# A minibinder for cytidine deaminase, residue by residue

The target is a cytidine deaminase from the Terrabacteria group.

Target sequence: MKDKLIKLLENSYSPYSHFRVAAIVVTKDGHEFNGVNVENASYGATICAERSAILSAISAGYKRYDFEALYVMCDSDKIGLPCFVCRSVISEMMEPNKLVHALNPNGEEIAYTVSELCPHPFSDKDLK

Starting binder sequence: MSVEVEVRDGRAHLTVRFDDDDGEPRTITMSIAIGRANEVDVGSPEHYYEAVTSLSSPLYYEIRDRMADALRAQGLEMLPIV

A model of the two together, with the target as the first chain:
């Protein structure tokens, strides 16, 4: 997983932050979908690597809860965590017990469950 | 732009004052629990996202970098936002 993520970092579009991020989402049937961060001059239009990977899988025909794990790497000696928006998308599409693996290029890794990342998600139960 | 950090009760309290892309003065305030290794997860609060989502990316990244510096001056480490 680490070597795939390192190669994928090269495809990042990060001219504003100079901070490369890559992600791979793994489906329950064992397929992998790649994502990189794609920045925009308007910050709100930026797409994070995690969200890019999940969207690619959905575009390929996968559905909510078809995902086994998510791996995300930033180009840093530190471990980064998803932003609020990406946590919301992750919690929408992945079951609470599934793992999100945050890595750096040195091979350091911390895994969180979806429920640990987003303990109070907005859900369809909050809709009227 | 200014970033003030106050540490009390195991929390980092940040006040960010800046002019937005239209020149209007804005203030963002946050209170974030200090994690292990003195780490601060700035990207997790919903109200942070709401406050920054309309900004240009150059302004947003300037704010982020200033927050990282102000936290570091207090011995804290801002977690990268991925």
């Amino acid at each position: 997983m680490k070597d795939k993520l390192i190669k994928l970092l090269e495809n990042s579009y990060s001219p504003y932050s100079h901070f490369r991020v890559a992600a791979i989402v793994v489906t329950k049937d064992g397929h992998e979908f790649n994502g990189v961060n794609v920045e925009n001059a308007s910050y709100g239009a930026t797409i994070c690597a995690e969200r890019s990977a999940i969207l690619s899988a959905i575009s390929a025909g996968y559905k909510r809860y078809d995902f086994e794990a998510l791996y995300v790497m930033c180009d840093s000696d530190k471990i980064g965590l998803p932003c609020f928006v990406c946590r919301s998308v992750i919690s929408e599409m992945m079951e609470p017990n599934k793992l999100v693996h945050a890595l750096n290029p040195n091979g350091e890794e911390i895994a969180y469950t979806v429920s640990e990342l987003c303990p109070h998600p907005f859900s369809d139960k909050d809709l009227k | 732009m200014s970033v003030e950090v106050e540490v009390r009760d195991g929390r980092a309290h940040l006040t960010v004052r800046f002019d937005d892309d239209d020149g209007e003065p804005r203030t963002i305030t946050m209170s974030i629990a200090i994690g292990r290794a003195n780490e601060v997860d700035v990207g997790s609060p919903e109200h942070y996202y709401e406050a920054v989502t309309s900004l240009s990316s150059p302004l947003y990244y300037e704010i982020r970098d200033r927050m990282a510096d102000a936290l570091r001056a207090q011995g804290l480490e801002m977690l990268p936002i991925v």

Every structure and binding outcome described here is a computed prediction rather than a measurement.

## Around target Y43 and F84

If we change the binder from L to N at position 55, would you expect a stronger or a weaker binder? Weaker, by prediction. Binder L55 sits in a loop and makes a backbone-to-backbone hydrogen bond with target Y43, whereas the mutant cannot be placed reliably on the target. Asparagine has the same backbone groups, so leucine's side chain may help hold the loop in shape. The starting design remains the parent sequence, the one on which we build the next mutant.

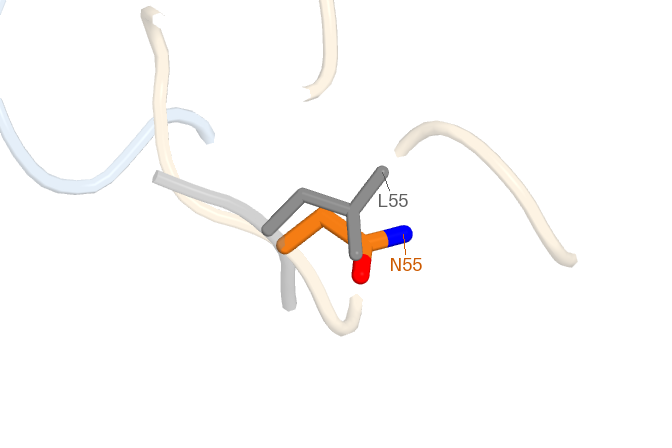
L to N at binder position 55, with no target residue near enough to draw; close-ups show the old side chain in gray, the new in orange and target residues in blue. Each close-up shows one of several predicted models, with close polar atoms joined by dashes; the text counts only contacts that most of the models share.

Does Y to E at position 60 favour or disfavour predicted binding? It favours it. This residue, in the binder's second helix, rests against target Y43 both before and after the replacement, but now binder R64 also forms a hydrogen bond with that tyrosine. Glutamate lies one helical turn from the arginine, and its negative charge may steer that long side chain into place. E60 joins the parent sequence.

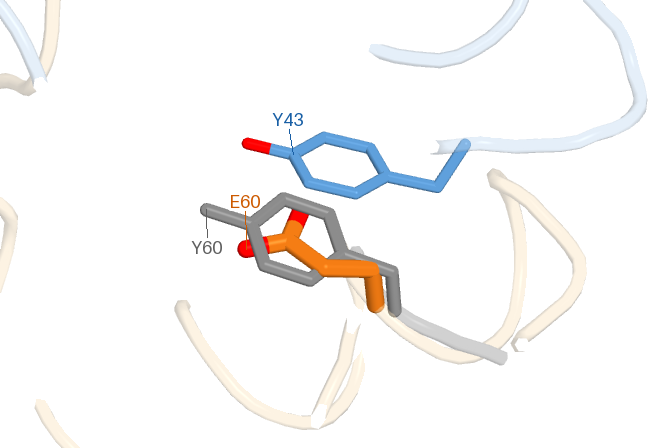
Y to E at binder position 60, beside target Y43.

What happens to modelled binding if we go with E to N at position 46? It is roughly unchanged. Binder E46, in the first helix, leans on target F84, while the shorter asparagine finds no lasting partner. Binder Y49 also lets go of target F84, but both it and binder S57 gain packing against target Y43. Losses and gains may balance, and we keep E46.

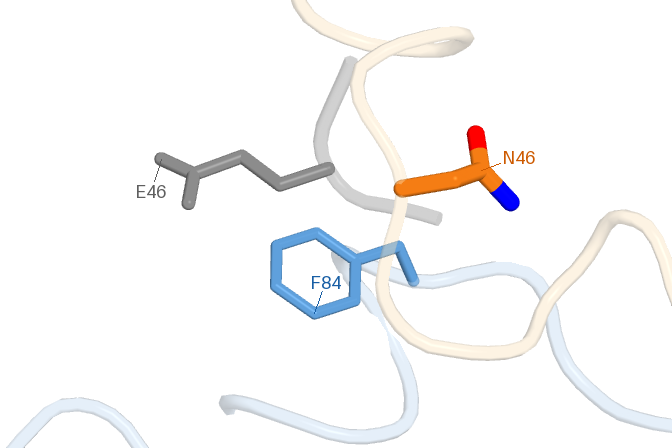
E to N at binder position 46, beside target F84.

## The C-terminal tail and the second helix

With V to T at position 82, would you predict a stronger or a weaker binder? Stronger, in the model. The binder's last residue nestles among target V21, V72, C74 and G80, its backbone hydrogen-bonded to that of target L81. Threonine keeps these contacts while giving up packing on target F19, L81 and P82. It adds hydrogen bonds to target E50 and to the L81 backbone. Being about valine's size, it probably satisfies polar groups in this greasy pocket without crowding it. We carry T82 forward.

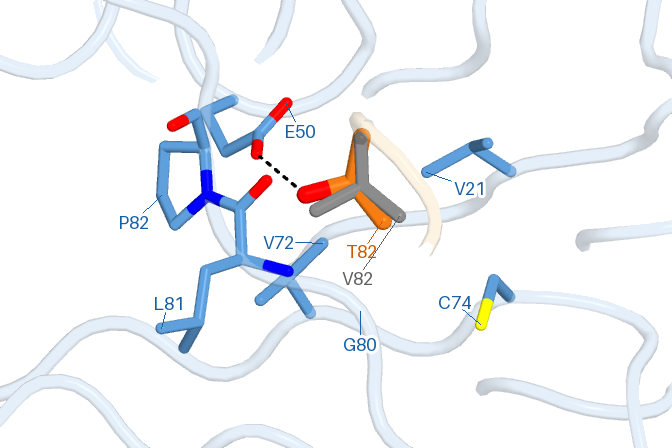
V to T at binder position 82, among target V21, E50, V72, C74 and L81.

Taken together, do E to I at position 60 and T to M at position 82 help or hinder binding? They are predicted to hinder it severely. In the parent sequence, E60 meets target Y43 and T82 hydrogen-bonds to target E50; the mutant has no dependable bound arrangement. Both replacements remove polar groups, and methionine may be too long for the pocket, but this pair cannot separate their effects. Neither is kept.

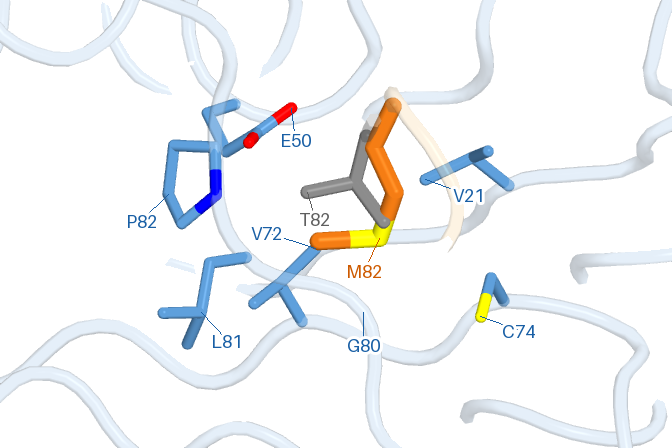
T to M at binder position 82, among target V21, E50, V72, C74 and L81.

What becomes of binding with Y to F at position 61 and L to I at position 79? The prediction improves. Binder F61 still lies against target Y16, S17 and E39, but loses contact with target Y43 and has no hydroxyl to bond with E39. In the tail, binder I79 touches target G80 as well as L81. Binder S57 stops packing against target A41, as does binder E77 against target K78. A snugger tail could explain the gain, though either replacement might be responsible. Both enter the parent sequence.

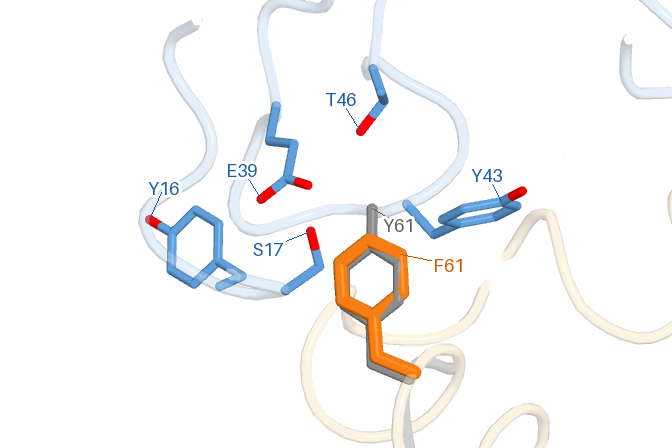
Y to F at binder position 61, with target Y16, S17, E39 and Y43.

## The second helix and its neighbouring loops

Suppose we make S to L at position 56 and E to D at position 77: is the binder stronger or weaker? Far weaker, as computed, with no reliable placement on the target. In the parent sequence, S56 only grazes target A41 and Y43, while E77 forms a salt bridge with target K78. Leucine could crowd its loop, and the shorter aspartate could struggle to reach the lysine, but neither idea is tested separately. We discard both.

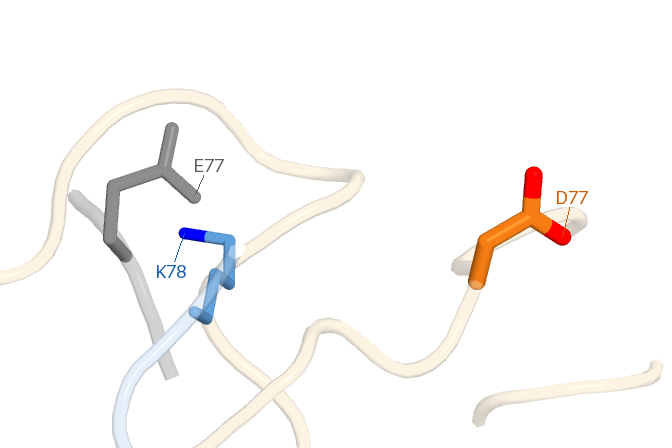
E to D at binder position 77, laid onto the parent's pose near target K78.

Does S to D at position 56, on its own, favour or disfavour binding? It strongly disfavours predicted binding. Again the model cannot settle on a complex, and serine's light touch on target A41 and Y43 hardly accounts for so large a loss. Perhaps this loop needs a small, uncharged residue to approach the target. S56 stays.

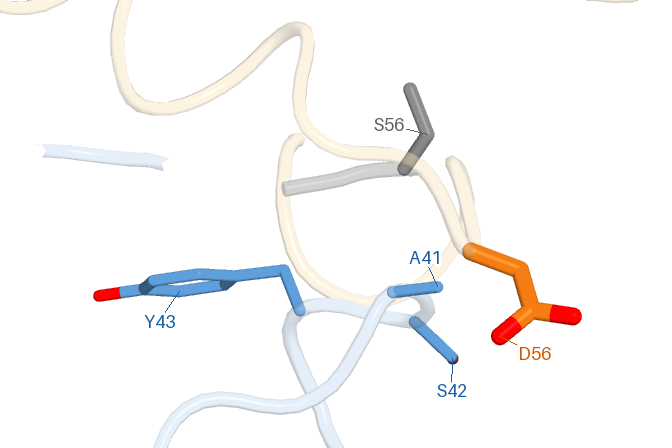
S to D at binder position 56, laid onto the parent's pose near target A41, S42 and Y43.

What happens if we go back from E to Y at position 60? Modelled binding gets weaker. The tyrosine still contacts target Y43, and binder S57 regains target A41, but the hydrogen bond from binder R64 to target Y43 disappears. That bond arrives with glutamate and leaves with tyrosine, supporting the idea that E60 works partly through its neighbour. The parent sequence keeps E60.

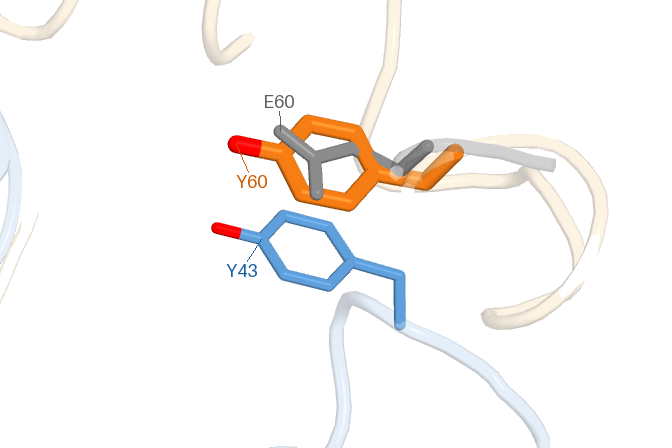
E to Y at binder position 60, beside target Y43.

Would F to N at position 61, together with I to L at position 79, give a stronger or a weaker binder? Weaker, the prediction says. Binder N61 reaches only target S17, losing the ring's contacts with target Y16 and E39. Binder L79 holds target L81 but loses G80, although binder E77 packs against target K78 again. Both replaced sites cover less of the target, so either may contribute. We keep F61 and I79.

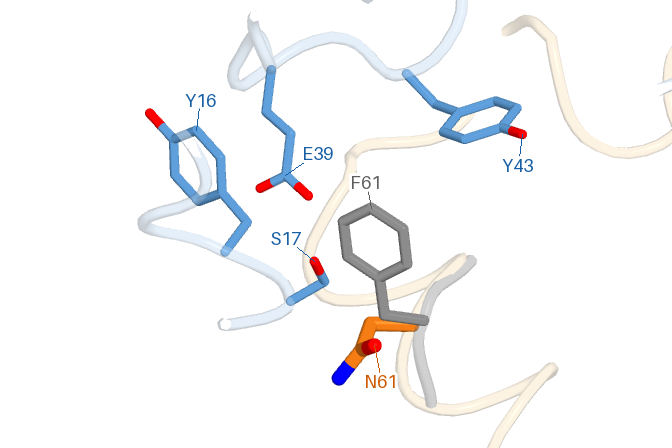
F to N at binder position 61, with target Y16, S17, E39 and Y43.

Does S to R at position 57 work for or against binding? Heavily against it, in the model. Binder S57, early in the second helix, touches target Y16 and hydrogen-bonds to the target backbone at N40, A41 and Y43. Of those bonds, arginine keeps only the one to A41, though it packs more widely and gains a salt bridge with target E39. Elsewhere, binder R64 loses its bond to target Y43, and binder I79 loses target G80. Accommodating this bulk may shift the binder at a cost the salt bridge cannot repay, and S57 stays.

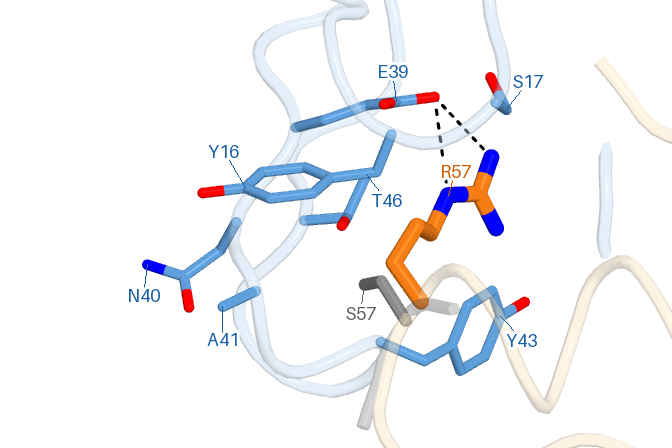
S to R at binder position 57, with target Y16, E39, N40, A41 and Y43.

What does E to I at position 60 do by itself? Predicted binding gets much weaker. Isoleucine still rests on target Y43, while binder S57 gains contact with target A41 and loses its bond to the target Y43 backbone. These small shifts do not explain the size of the drop. Still, this replacement might have been enough to sink the earlier mutant carrying M82, so methionine's own effect remains unknown. We retain E60.

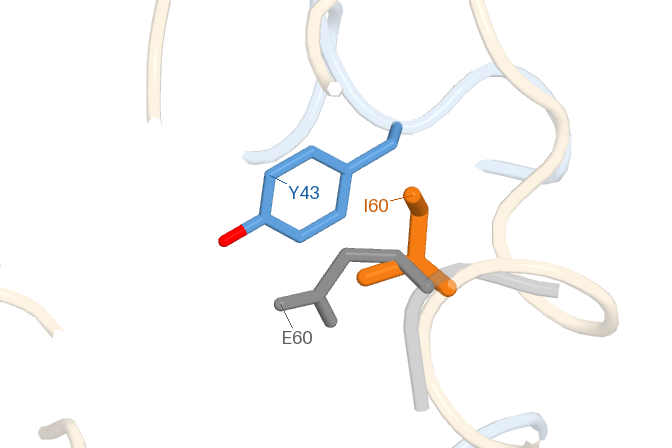
E to I at binder position 60, beside target Y43.

## Both helices, the loops and the tail

If we make Y to I at position 49 and P to A at position 58, do you expect a stronger or a weaker binder? Far weaker, by prediction, and without a trustworthy bound structure. Binder Y49, in the first helix, lies against target F84 and V85, and binder P58 meets target Y16. Isoleucine lacks tyrosine's broad aromatic face, and alanine lacks proline's rigid ring. Either loss could matter, and the parent sequence stands.

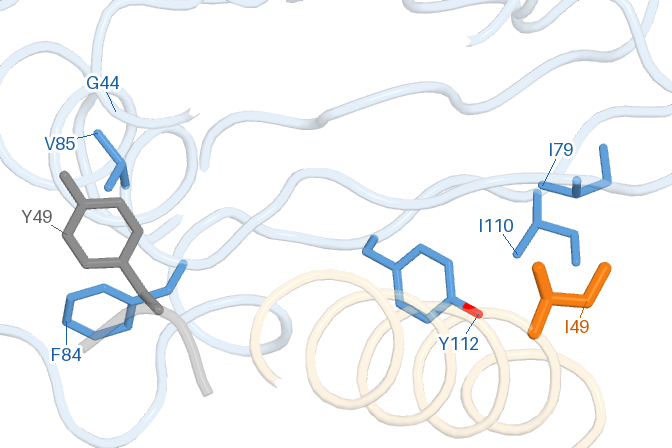
Y to I at binder position 49, laid onto the parent's pose near target G44, F84 and V85.

Do L to I at position 55 and T to I at position 82 favour or disfavour binding? They greatly disfavour it in the computation. Binder I55 preserves the backbone bond to target Y43. Binder I82 adds packing against target F19 and P82, but forfeits threonine's hydrogen bond to target E50 and its extra bond to the target L81 backbone. Leaving those polar groups unpartnered may be costly, though branching near the backbone at 55 could also strain the loop. Neither is carried forward.

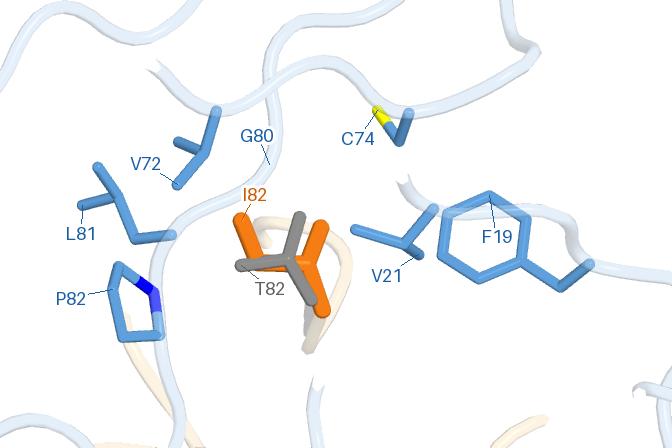
T to I at binder position 82, among target F19, V21, V72, C74, L81 and P82.

What happens with S to V at position 57 plus I to P at position 79? Very little; predicted binding is about the same. Binder V57 keeps target Y16 and the backbone bond to target A41, but loses the bonds to target N40 and Y43. It now packs against that tyrosine, as does binder Y49. Binder P79 holds target L81 without G80. New packing may offset the losses, and we leave the parent sequence alone.

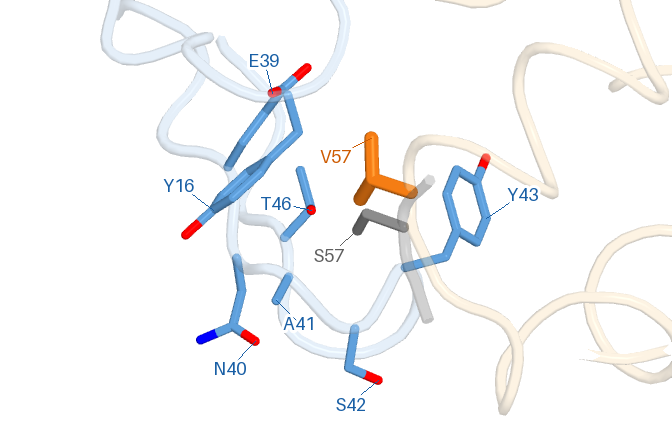
S to V at binder position 57, with target Y16, N40, A41 and Y43.

Would you call a mutant with P to K at position 45 a stronger or a weaker binder? Stronger, as modelled. In this loop just before the first helix, proline and lysine alike only brush target F84, so the contacts offer no explanation. A freer backbone or an added positive charge might help, but both are conjecture. K45 joins the parent sequence.

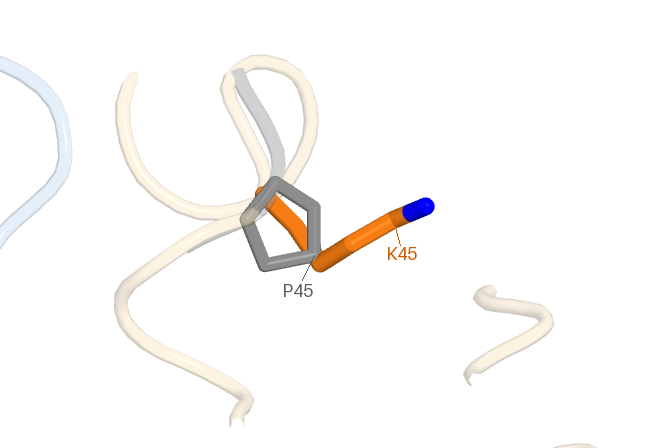
P to K at binder position 45, with no target residue near enough to draw.

## Facing target Y16 and A41

Does S to A at position 57 favour or disfavour predicted binding? It does neither. Alanine loses serine's hydrogen bond to the target N40 backbone, but keeps target Y16 and the backbone bond to target A41, against which it now also packs. Binder F61, which in the current parent's model packs only on target S17, recovers target Y16. The serine hydroxyl seems dispensable, but without a gain S57 stays.

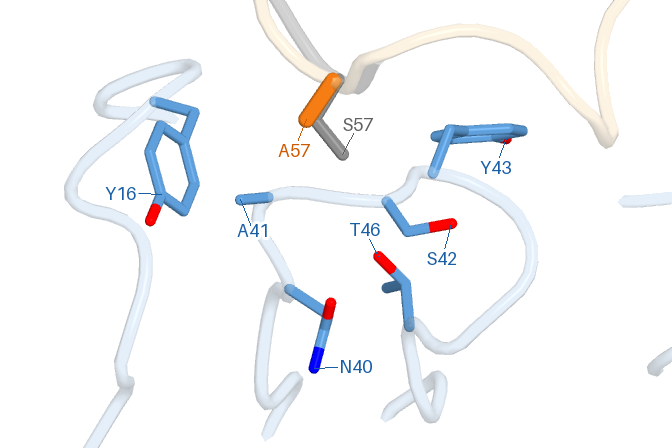
S to A at binder position 57, with target Y16, N40, A41 and Y43.

What happens to binding if we return from F to Y at position 61? The prediction hardly moves. Tyrosine extends the contact from target S17 to target Y16, E39 and Y43, and hydrogen-bonds to E39. That bond may merely repay the cost of stripping water from its partners. This hints that I79 mattered in the earlier paired gain, although the parent sequence has since changed. We keep F61.

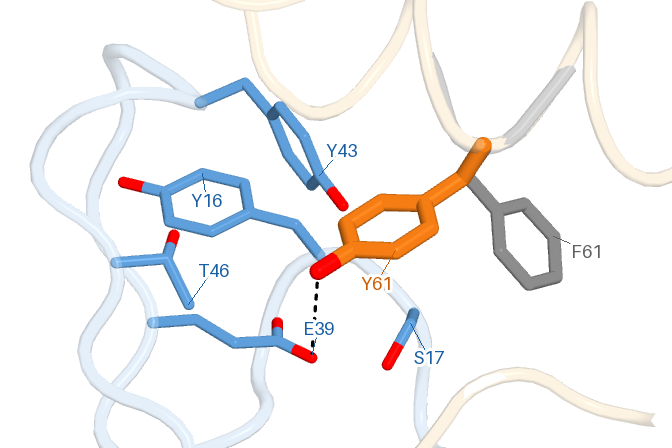
F to Y at binder position 61, with target Y16, S17, E39 and Y43.

With K45 now in the binder, does S to D at position 56 make it stronger or weaker? Far weaker, by prediction. This time a complex can be modelled, with aspartate skimming target A41 and S42 where serine skims A41 and Y43. Binder T53 and L55 lose their backbone bonds to target G44 and Y43 respectively, and binder S57 loses target Y16, although binder F61 gains it. Aspartate appears to pull the surrounding loop out of position, so S56 remains.

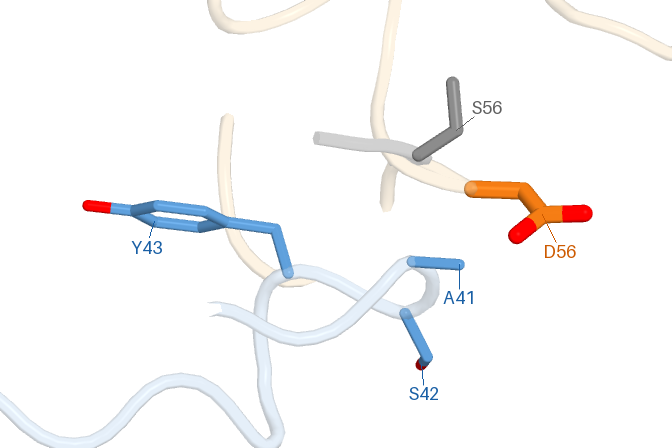
S to D at binder position 56, with target A41, S42 and Y43.

## The whole interface

The best design carries P to K at position 45, Y to E at 60, Y to F at 61, L to I at 79 and V to T at 82. It is predicted to bind far better than the starting design, and its interface is modelled with confidence.

Final binder sequence: MSVEVEVRDGRAHLTVRFDDDDGEPRTITMSIAIGRANEVDVGSKEHYYEAVTSLSSPLEFEIRDRMADALRAQGLEMIPIT

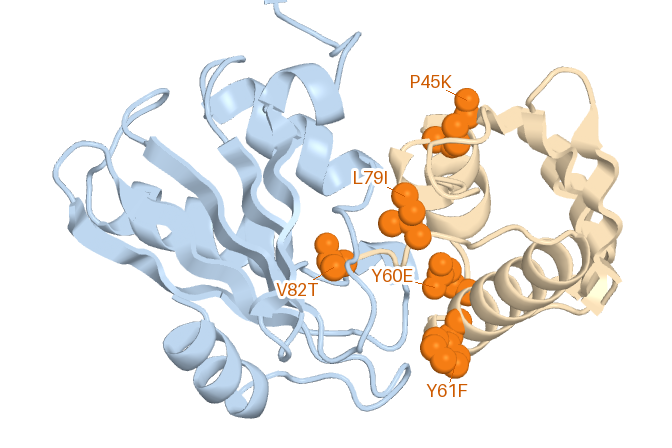
The final complex, with the target pale blue, the binder pale orange and side chains that differ from the start as orange spheres.

So what does this target want? The predictions favour a binder that pairs backbone with backbone: binder T53, L55 and S57 with target G44, Y43 and A41, binder P80 and T82 with target L81, and binder G43 with target F84. Around this framework, binder Y49 covers target F84 and V85, binder P58 meets target Y16, and binder D41 and E77 form salt bridges with target R87 and K78.

Among the binder's side chains, the predictions favour threonine at 82, compact and able to bond with target E50, and glutamate at 60, with R64 nearby to reach target Y43. They favour leucine at 55, serine at 56 and, for unclear reasons, lysine over proline at 45. Serine or alanine serves at 57, and phenylalanine or tyrosine at 61, alongside isoleucine at 79.

They argue against asparagine at 55, aspartate at 56, arginine at 57, and isoleucine or tyrosine at 60. Larger hydrophobic residues at 82 are suspect, though tried only in pairs. Extra contacts alone do not ensure better predicted binding, especially when they come at the expense of hydrogen bonds already in place.